Designing a minibinder against flagellar protein FliS

A tryptophan in a loop is the landmark of this otherwise mostly helical site on FliS, a flagellar protein from Ferrimicrobium. The binder is a 76-residue protein with four helices. All structures and binding effects here are computed, and however believable, none has been measured.

Target sequence: MPSGRDSYKANAVGTASPAVRLVMVIDQLDASLARAQRGYEQNDLYEIHCSLMNAQAIVALLRDSLQLDIWDAAADIYRLYEFALDRLVRSNLNKDRTLLEEAQEVLLPLMDAWRKAAKMVSTDDLASLNS

Starting binder: MSDVLEELLGMSREERAEFLEEAYREIREAMERALERLPEDNPKAERIRELYRALFEGGEEMSDEEFAEFLREALR

In silico complex, binder last:
């Protein structure tokens, strides 16, 4: 059903900047978190497990890709990912929805920040800023 | 569908690190270039500067919740 994104993903693979690929990773994290919330709403333990394992893998990749010696906020973002990852793991172990919500409180603003920043690279935001 | 995640996880560890590290660098450099070209009192420059601080300069001695709020403010 959500095949509408295939067109911009095809552009990303062909000539895309790395920034567009970051947005695709962020979209996968967002989708995994939303699926986890639906799993809790339905008391579907398998769905909770699978979705949170995916979210954990994505957060770990985002964390491990940070360059802590290159920009000052990288350490802050790294710690935010570590906090979120701990909450996601514990949410899954304890089947505790509140822990998922704690992770989302810190992850959602960061995901939106990356999307907005990346859009400035992968669209004509620079060109519109000049005009 | 997990084609983006599968593609990323199908890369070597080094390829995954380079892929995302380049994205961060590309974003940082694009924002820095925009800030150099825009007047300091331009509203677009103000928003870009707030986001740049949030993503690349950060806040010192913040808890995770304080940092998340810092990001939310920068997104306005």
């Amino acid at each position: 059903m959500p095949s509408g994104r295939d067109s911009y993903k095809a552009n990303a693979v062909g000539t895309a900047s790395p920034a567009v690929r970051l947005v695709m990773v962020i979209d996968q994290l967002d989708a995994s978190l939303a699926r986890a919330q639906r799993g809790y709403e339905q008391n579907d333990l398998y769905e909770i497990h699978c979705s949170l394992m995916n979210a954990q893998a994505i957060v770990a990749l985002l964390r491990d890709s940070l360059q802590l010696d290159i920009w000052d906020a990288a350490a802050d973002i790294y710690r935010l990912y570590e906090f979120a990852l701990d909450r996601l793991v514990r949410s899954n172990l304890n089947k505790d929805r509140t822990l998922l919500e704690e992770a989302q409180e810190v992850l959602l603003p960061l995901m939106d920040a990356w999307r907005k920043a990346a859009k400035m690279v992968s669209t004509d935001d620079l060109a519109s800023l000049n005009s | 569908m997990s084609d983006v995640l599968e593609e990323l996880l199908g890369m070597s560890r080094e390829e995954r690190a380079e892929f995302l590290e380049e994205a961060y660098r590309e974003i940082r450099e694009a924002m820095e270039r925009a800030l150099e070209r825009l007047p300091e009192d331009n509203p677009k420059a103000e928003r870009i500067r707030e986001l740049y601080r949030a993503l690349f300069e950060g806040g010192e001695e913040m808890s995770d919740e304080e940092f998340a709020e810092f990001l939310r403010e920068a997104l306005r």

Round 1. The substitution p.Leu75Ala, in binder helix 4, is predicted to be helpful and is kept. Leucine lies against target Pro109, Asp112, Ala113 and Lys116. Alanine packs against only Asp112 and Ala113, and its backbone hydrogen-bonds to Lys116. A smaller side chain may let the helix settle more comfortably.

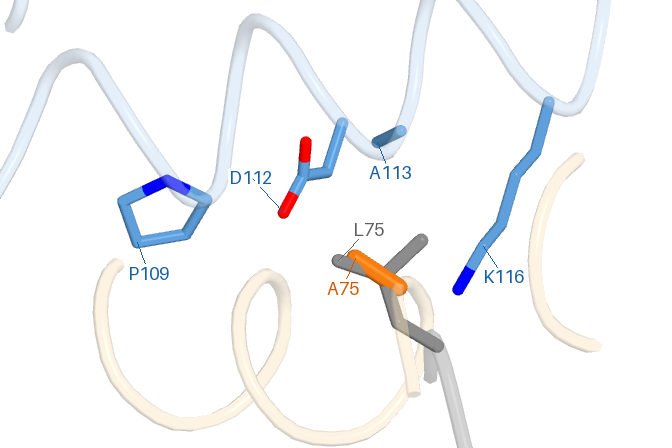
The site of p.Leu75Ala, with the old side chain in gray, the new one in orange, and target Pro109, Asp112, Ala113 and Lys116 in blue. These views use one predicted model apiece and draw its polar contacts as dashes; some don't hold up in repeat predictions, and the text doesn't count them.

Round 2. Together, p.Leu20Met and p.Leu55Arg are predicted to be very harmful, leaving no reliable binding arrangement. In the best design so far, Leu20 rests on target Leu22, Leu61, Leu62 and Ser65, and Leu55 on target Ala113 and Trp114. A charged arginine seems ill suited to that nonpolar patch, but the two effects cannot be separated.

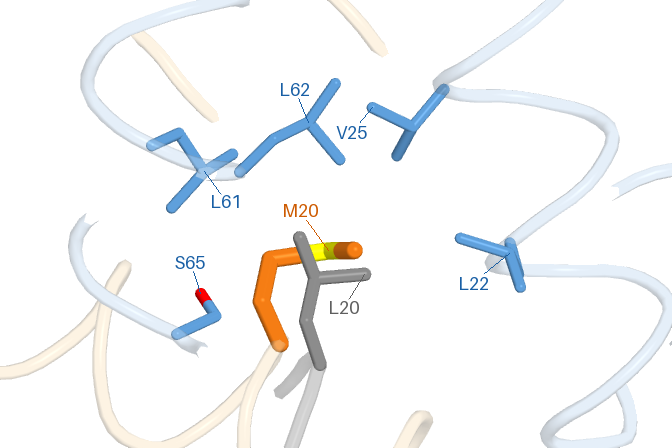
The site of p.Leu20Met, with target Leu22, Val25, Leu61, Leu62 and Ser65.

Round 3. In helix 2, p.Ala23Ile is predicted to do great harm, and the binder cannot be placed with any certainty. Alanine sits against target Pro18, where there is probably too little room for a branched side chain.

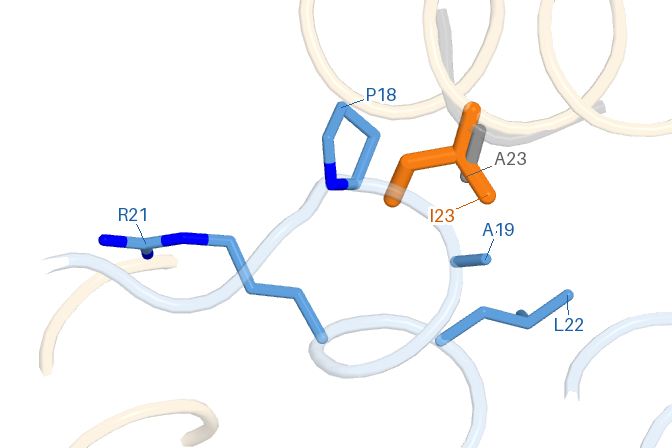
The site of p.Ala23Ile, with target Pro18, Ala19, Arg21 and Leu22.

Round 4. The prediction for p.Glu21Gln is that it helps, so it joins Ala75 in the best design so far. Both side chains lie against target Gln67, and the substitution removes a charge while preserving shape. The contacts do not explain the gain; the only new one brings binder Arg47 near the like charge of target Lys116.

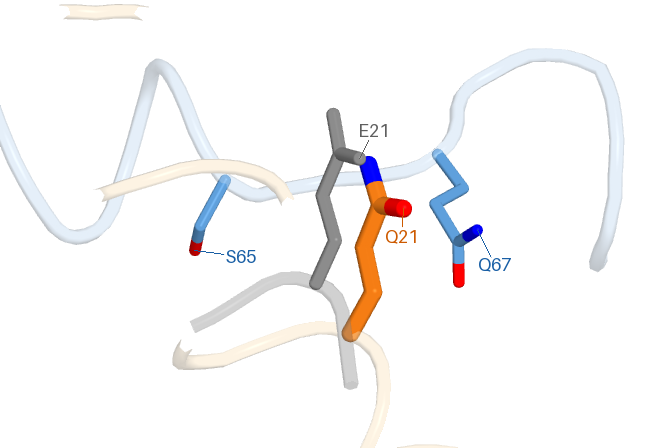
The site of p.Glu21Gln, with target Ser65 and Gln67.

Round 5. In helix 3, p.Phe56Ile is predicted to be harmful and is dropped. Phenylalanine packs against target Trp71 and Trp114, while its backbone hydrogen-bonds to those of target Asp72 and Ala73. Isoleucine loses all of this and meets target Ala73, Asp76 and Ile77 as the binder shifts. Being nonpolar is apparently not enough here.

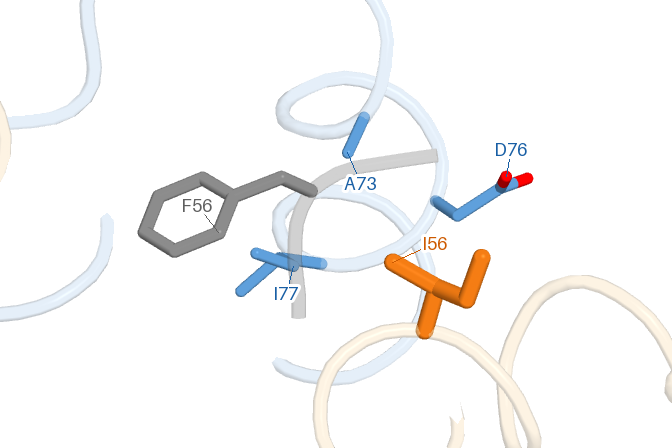
The site of p.Phe56Ile, with target Ala73, Asp76 and Ile77 and the old binder overlaid on the new pose.

Round 6. With p.Ile27Trp, the predicted harm is severe, and no dependable model of the complex emerges. Isoleucine in helix 2 covers target Ala117 and Ala118. Alanines leave a shallow surface close to the backbone, which likely cannot accommodate a large indole ring.

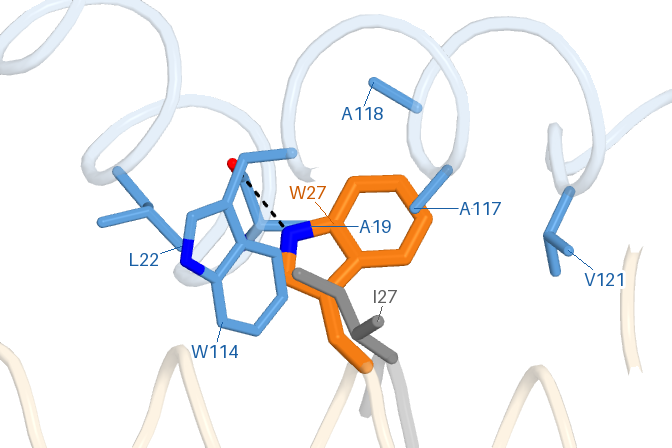
The site of p.Ile27Trp, with target Ala19, Leu22, Trp114, Ala117, Ala118 and Val121.

Round 7. The pair p.Leu5Tyr and p.Glu22Leu is predicted to be highly harmful. In helix 1, tyrosine keeps leucine's contact with target Ile58 but trades target Gln28 and Asn54 for Ala57. Binder position 22 still touches target Pro18 but, now uncharged, loses its salt bridge to target Arg21. Either change could be responsible.

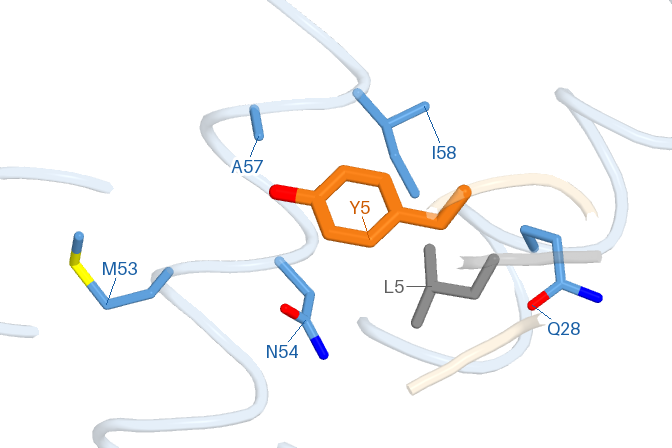
The site of p.Leu5Tyr, with target Gln28, Met53, Asn54, Ala57 and Ile58.

Round 8. Combining p.Ala30Phe with p.Phe56Met is predicted to be strongly harmful. Phe30 adds target Leu126 to alanine's partners, Met120 and Val121. Met56 touches only target Ala73, giving up both tryptophans and the backbone hydrogen bonds, and the binder moves. This resembles round 5, although the added bulk at position 30 may contribute.

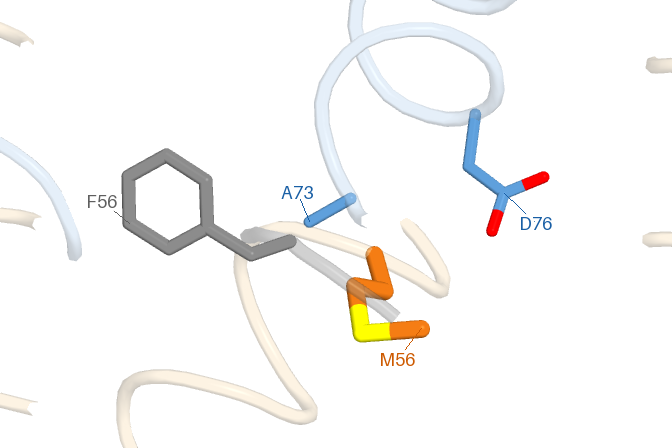
The site of p.Phe56Met, with target Ala73 and Asp76 and the old binder superposed on the new pose.

Round 9. The substitution p.Phe56Asn is predicted to be harmful. Small, polar asparagine preserves the backbone hydrogen bonds to target Asp72 and Ala73 but no longer packs against target Trp71 and Trp114. Every replacement tried here loses that packing, which suggests that the aromatic ring matters.

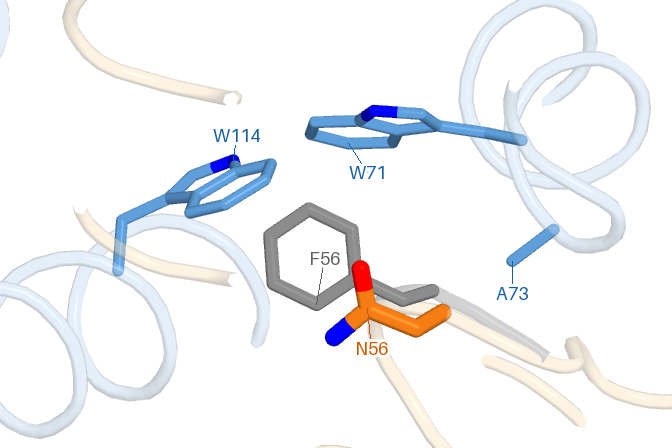
The site of p.Phe56Asn, with target Trp71, Ala73 and Trp114.

Round 10. Made together, p.Val4Ile and p.Leu20Phe are predicted to be helpful, and both are carried forward. Binder position 4 moves from target Val13 and Gln28 to Arg21, Met24 and Val25. Phe20 keeps target Leu22 and Ser65 but releases Leu61. Binder Glu7 gains a salt bridge to target Arg21, and binder Ala23 now reaches target Leu22. The larger nonpolar side chains may seat this region better, though neither can be credited alone.

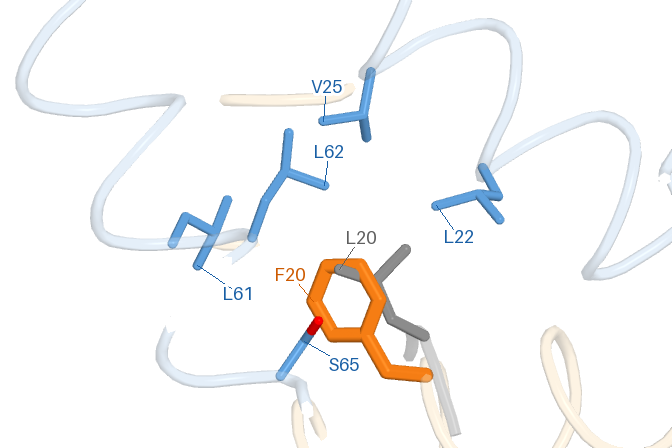
The site of p.Leu20Phe, with target Leu22, Val25, Leu61, Leu62 and Ser65.

Round 11. Harm is predicted for p.Phe67Val, in helix 4. Phenylalanine spans target Asp76, Ile77 and Leu80, whereas valine misses Ile77, presumably because it is too short. Binder Asp64 also stops packing against target Arg79.

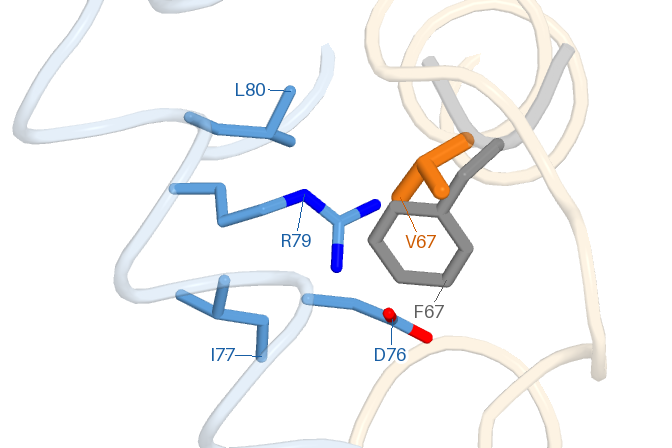
The site of p.Phe67Val, with target Asp76, Ile77, Arg79 and Leu80.

Round 12. In helix 3, p.Glu57Ala is predicted to be harmful. Both residues merely graze target Asp72 and Ala73, so direct contacts explain little. The backbone of binder Gly59 does lose its hydrogen bond to target Asp76, hinting at an indirect effect on the neighboring loop.

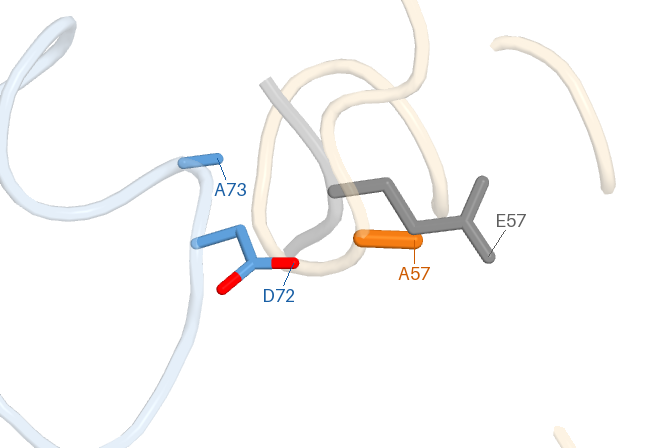
The site of p.Glu57Ala, with target Asp72 and Ala73.

Round 13. The substitution p.Arg47His is predicted to be harmless, with no real gain, and is not kept. Arginine has no lasting contact with the target, and histidine only brushes target Lys116. This helix 3 position appears to be peripheral.

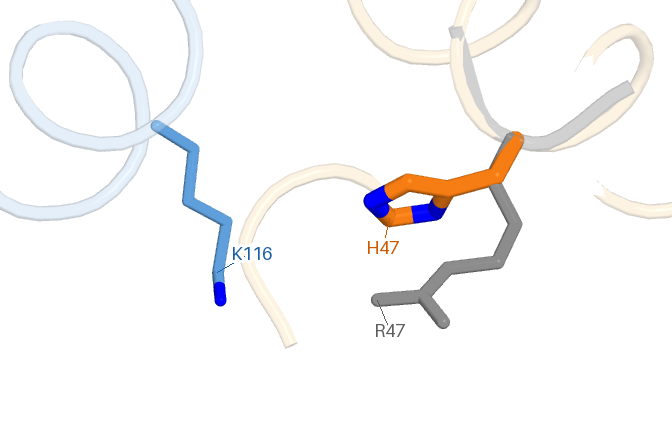
The site of p.Arg47His, with target Lys116.

Round 14. The reversion p.Ala75Leu is predicted to be harmful. Leucine adds target Pro109 and Lys116 to alanine's partners, Asp112 and Ala113, and forms a backbone hydrogen bond to Lys116. That bond therefore seems not to explain round 1. Both comparisons favor the smaller residue, even though it touches less of the target.

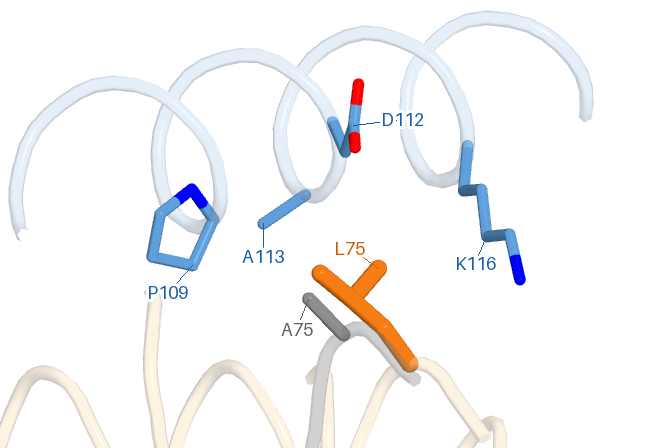
The site of p.Ala75Leu, with target Pro109, Asp112, Ala113 and Lys116.

Round 15. For p.Tyr24Leu, in helix 2, the predicted effect is harmful. Tyrosine contacts target Leu22, Ser65, Leu66, Trp71 and Trp114, and hydrogen-bonds to Ser65. Leucine retains only the tryptophans. The pocket seems to reward both the ring's reach and its hydroxyl.

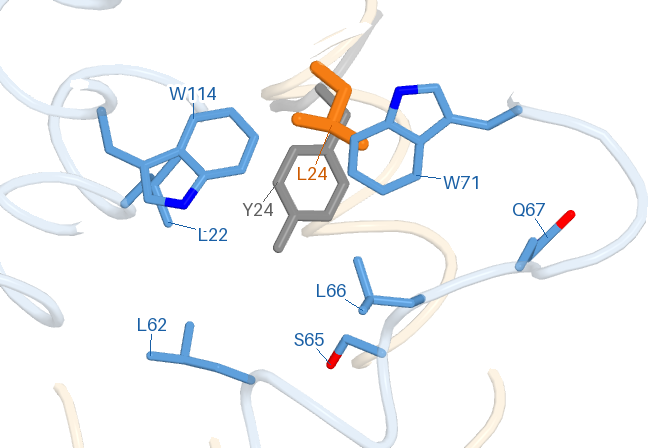
The site of p.Tyr24Leu, with target Leu22, Leu62, Ser65, Leu66, Gln67, Trp71 and Trp114.

Round 16. The pair p.Phe20Gln and p.Glu22Leu is predicted to be very harmful. The binder shifts, and its polar Gln20 leaves target Leu22 and Ser65 for Trp71. Binder position 22 leaves target Pro18 and only skims Ala117, Met120 and Val121, while binder Tyr24 loses its hydrogen bond to target Ser65. Both designs carrying p.Glu22Leu fare badly, but it is never tested alone.

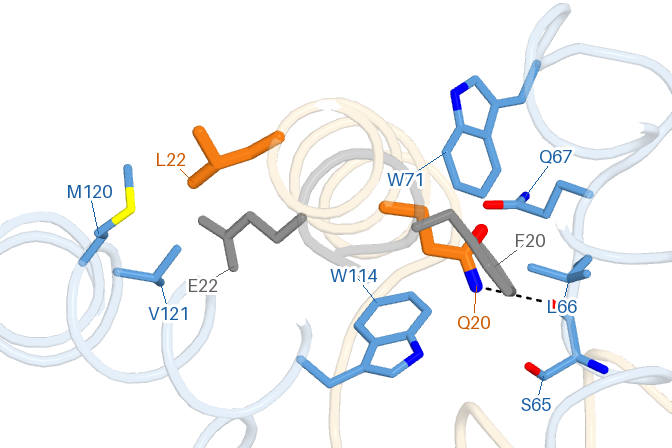
The sites of p.Phe20Gln and p.Glu22Leu, with target Ser65, Leu66, Gln67, Trp71, Trp114, Met120 and Val121 and the old binder overlaid on the new pose.

Round 17. Jointly, p.Leu5Phe and p.Leu51Gly are predicted to be severely harmful. Phe5 keeps target Ile58 and exchanges Gln28 for Ala57 and Leu61. Gly51 forfeits leucine's packing against target Ala113, Lys116 and Ala117, and glycine also tends to weaken helices. That loss is a plausible cause, but the ring at position 5 may share the blame.

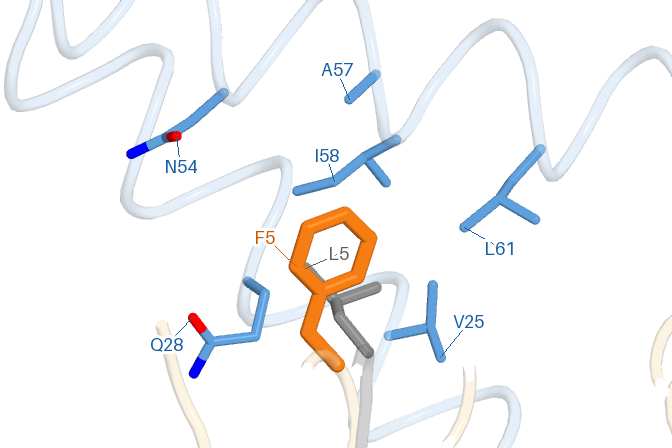
The site of p.Leu5Phe, with target Val25, Gln28, Asn54, Ala57, Ile58 and Leu61.

The best design overall comes from round 10 and carries p.Val4Ile, p.Leu20Phe, p.Glu21Gln and p.Leu75Ala. It is predicted to be a large improvement on the start, with a confidently modelled interface.

Final binder: MSDILEELLGMSREERAEFFQEAYREIREAMERALERLPEDNPKAERIRELYRALFEGGEEMSDEEFAEFLREAAR

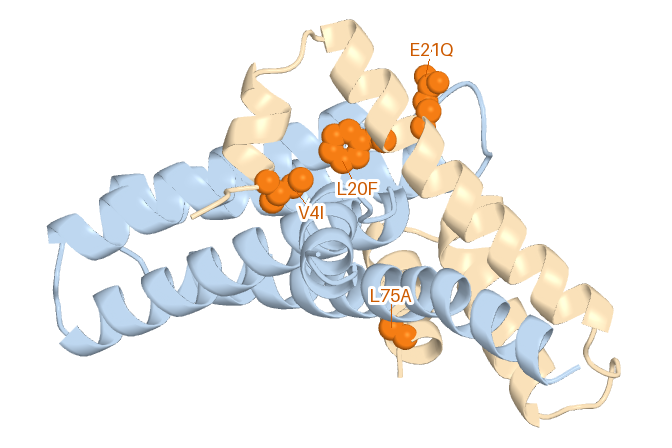
The whole final complex, with the target in pale blue, the binder in pale orange and side chains that differ from the start as orange spheres.

The predictions favor a binder that places aromatic rings around target Trp71 and Trp114: phenylalanine at binder position 56, and tyrosine at 24, which also hydrogen-bonds to target Ser65. Binder Phe67 supplies the reach to target Ile77. Medium nonpolar side chains at binder positions 27, 51 and 55 cover the alanine-rich target helix around Trp114, while positions 23 and 75 do best with alanine. Ile4 with Phe20 is favored as a pair, as are glutamine at 21 and glutamate at 57 individually. At the edges, the final model has salt bridges from binder Glu7 to target Arg21, Arg33 and Arg37 to target Asp124, Asp64 to target Arg79, and Arg72 to target Glu105, none tested directly.

The predictions argue against extra bulk at binder positions 23, 27 and 75, and against removing the rings at 24, 56 and 67. On the weaker evidence of paired substitutions, they also discourage a ring at 5 or 30, methionine or glutamine at 20, leucine at 22, glycine at 51 and arginine at 55.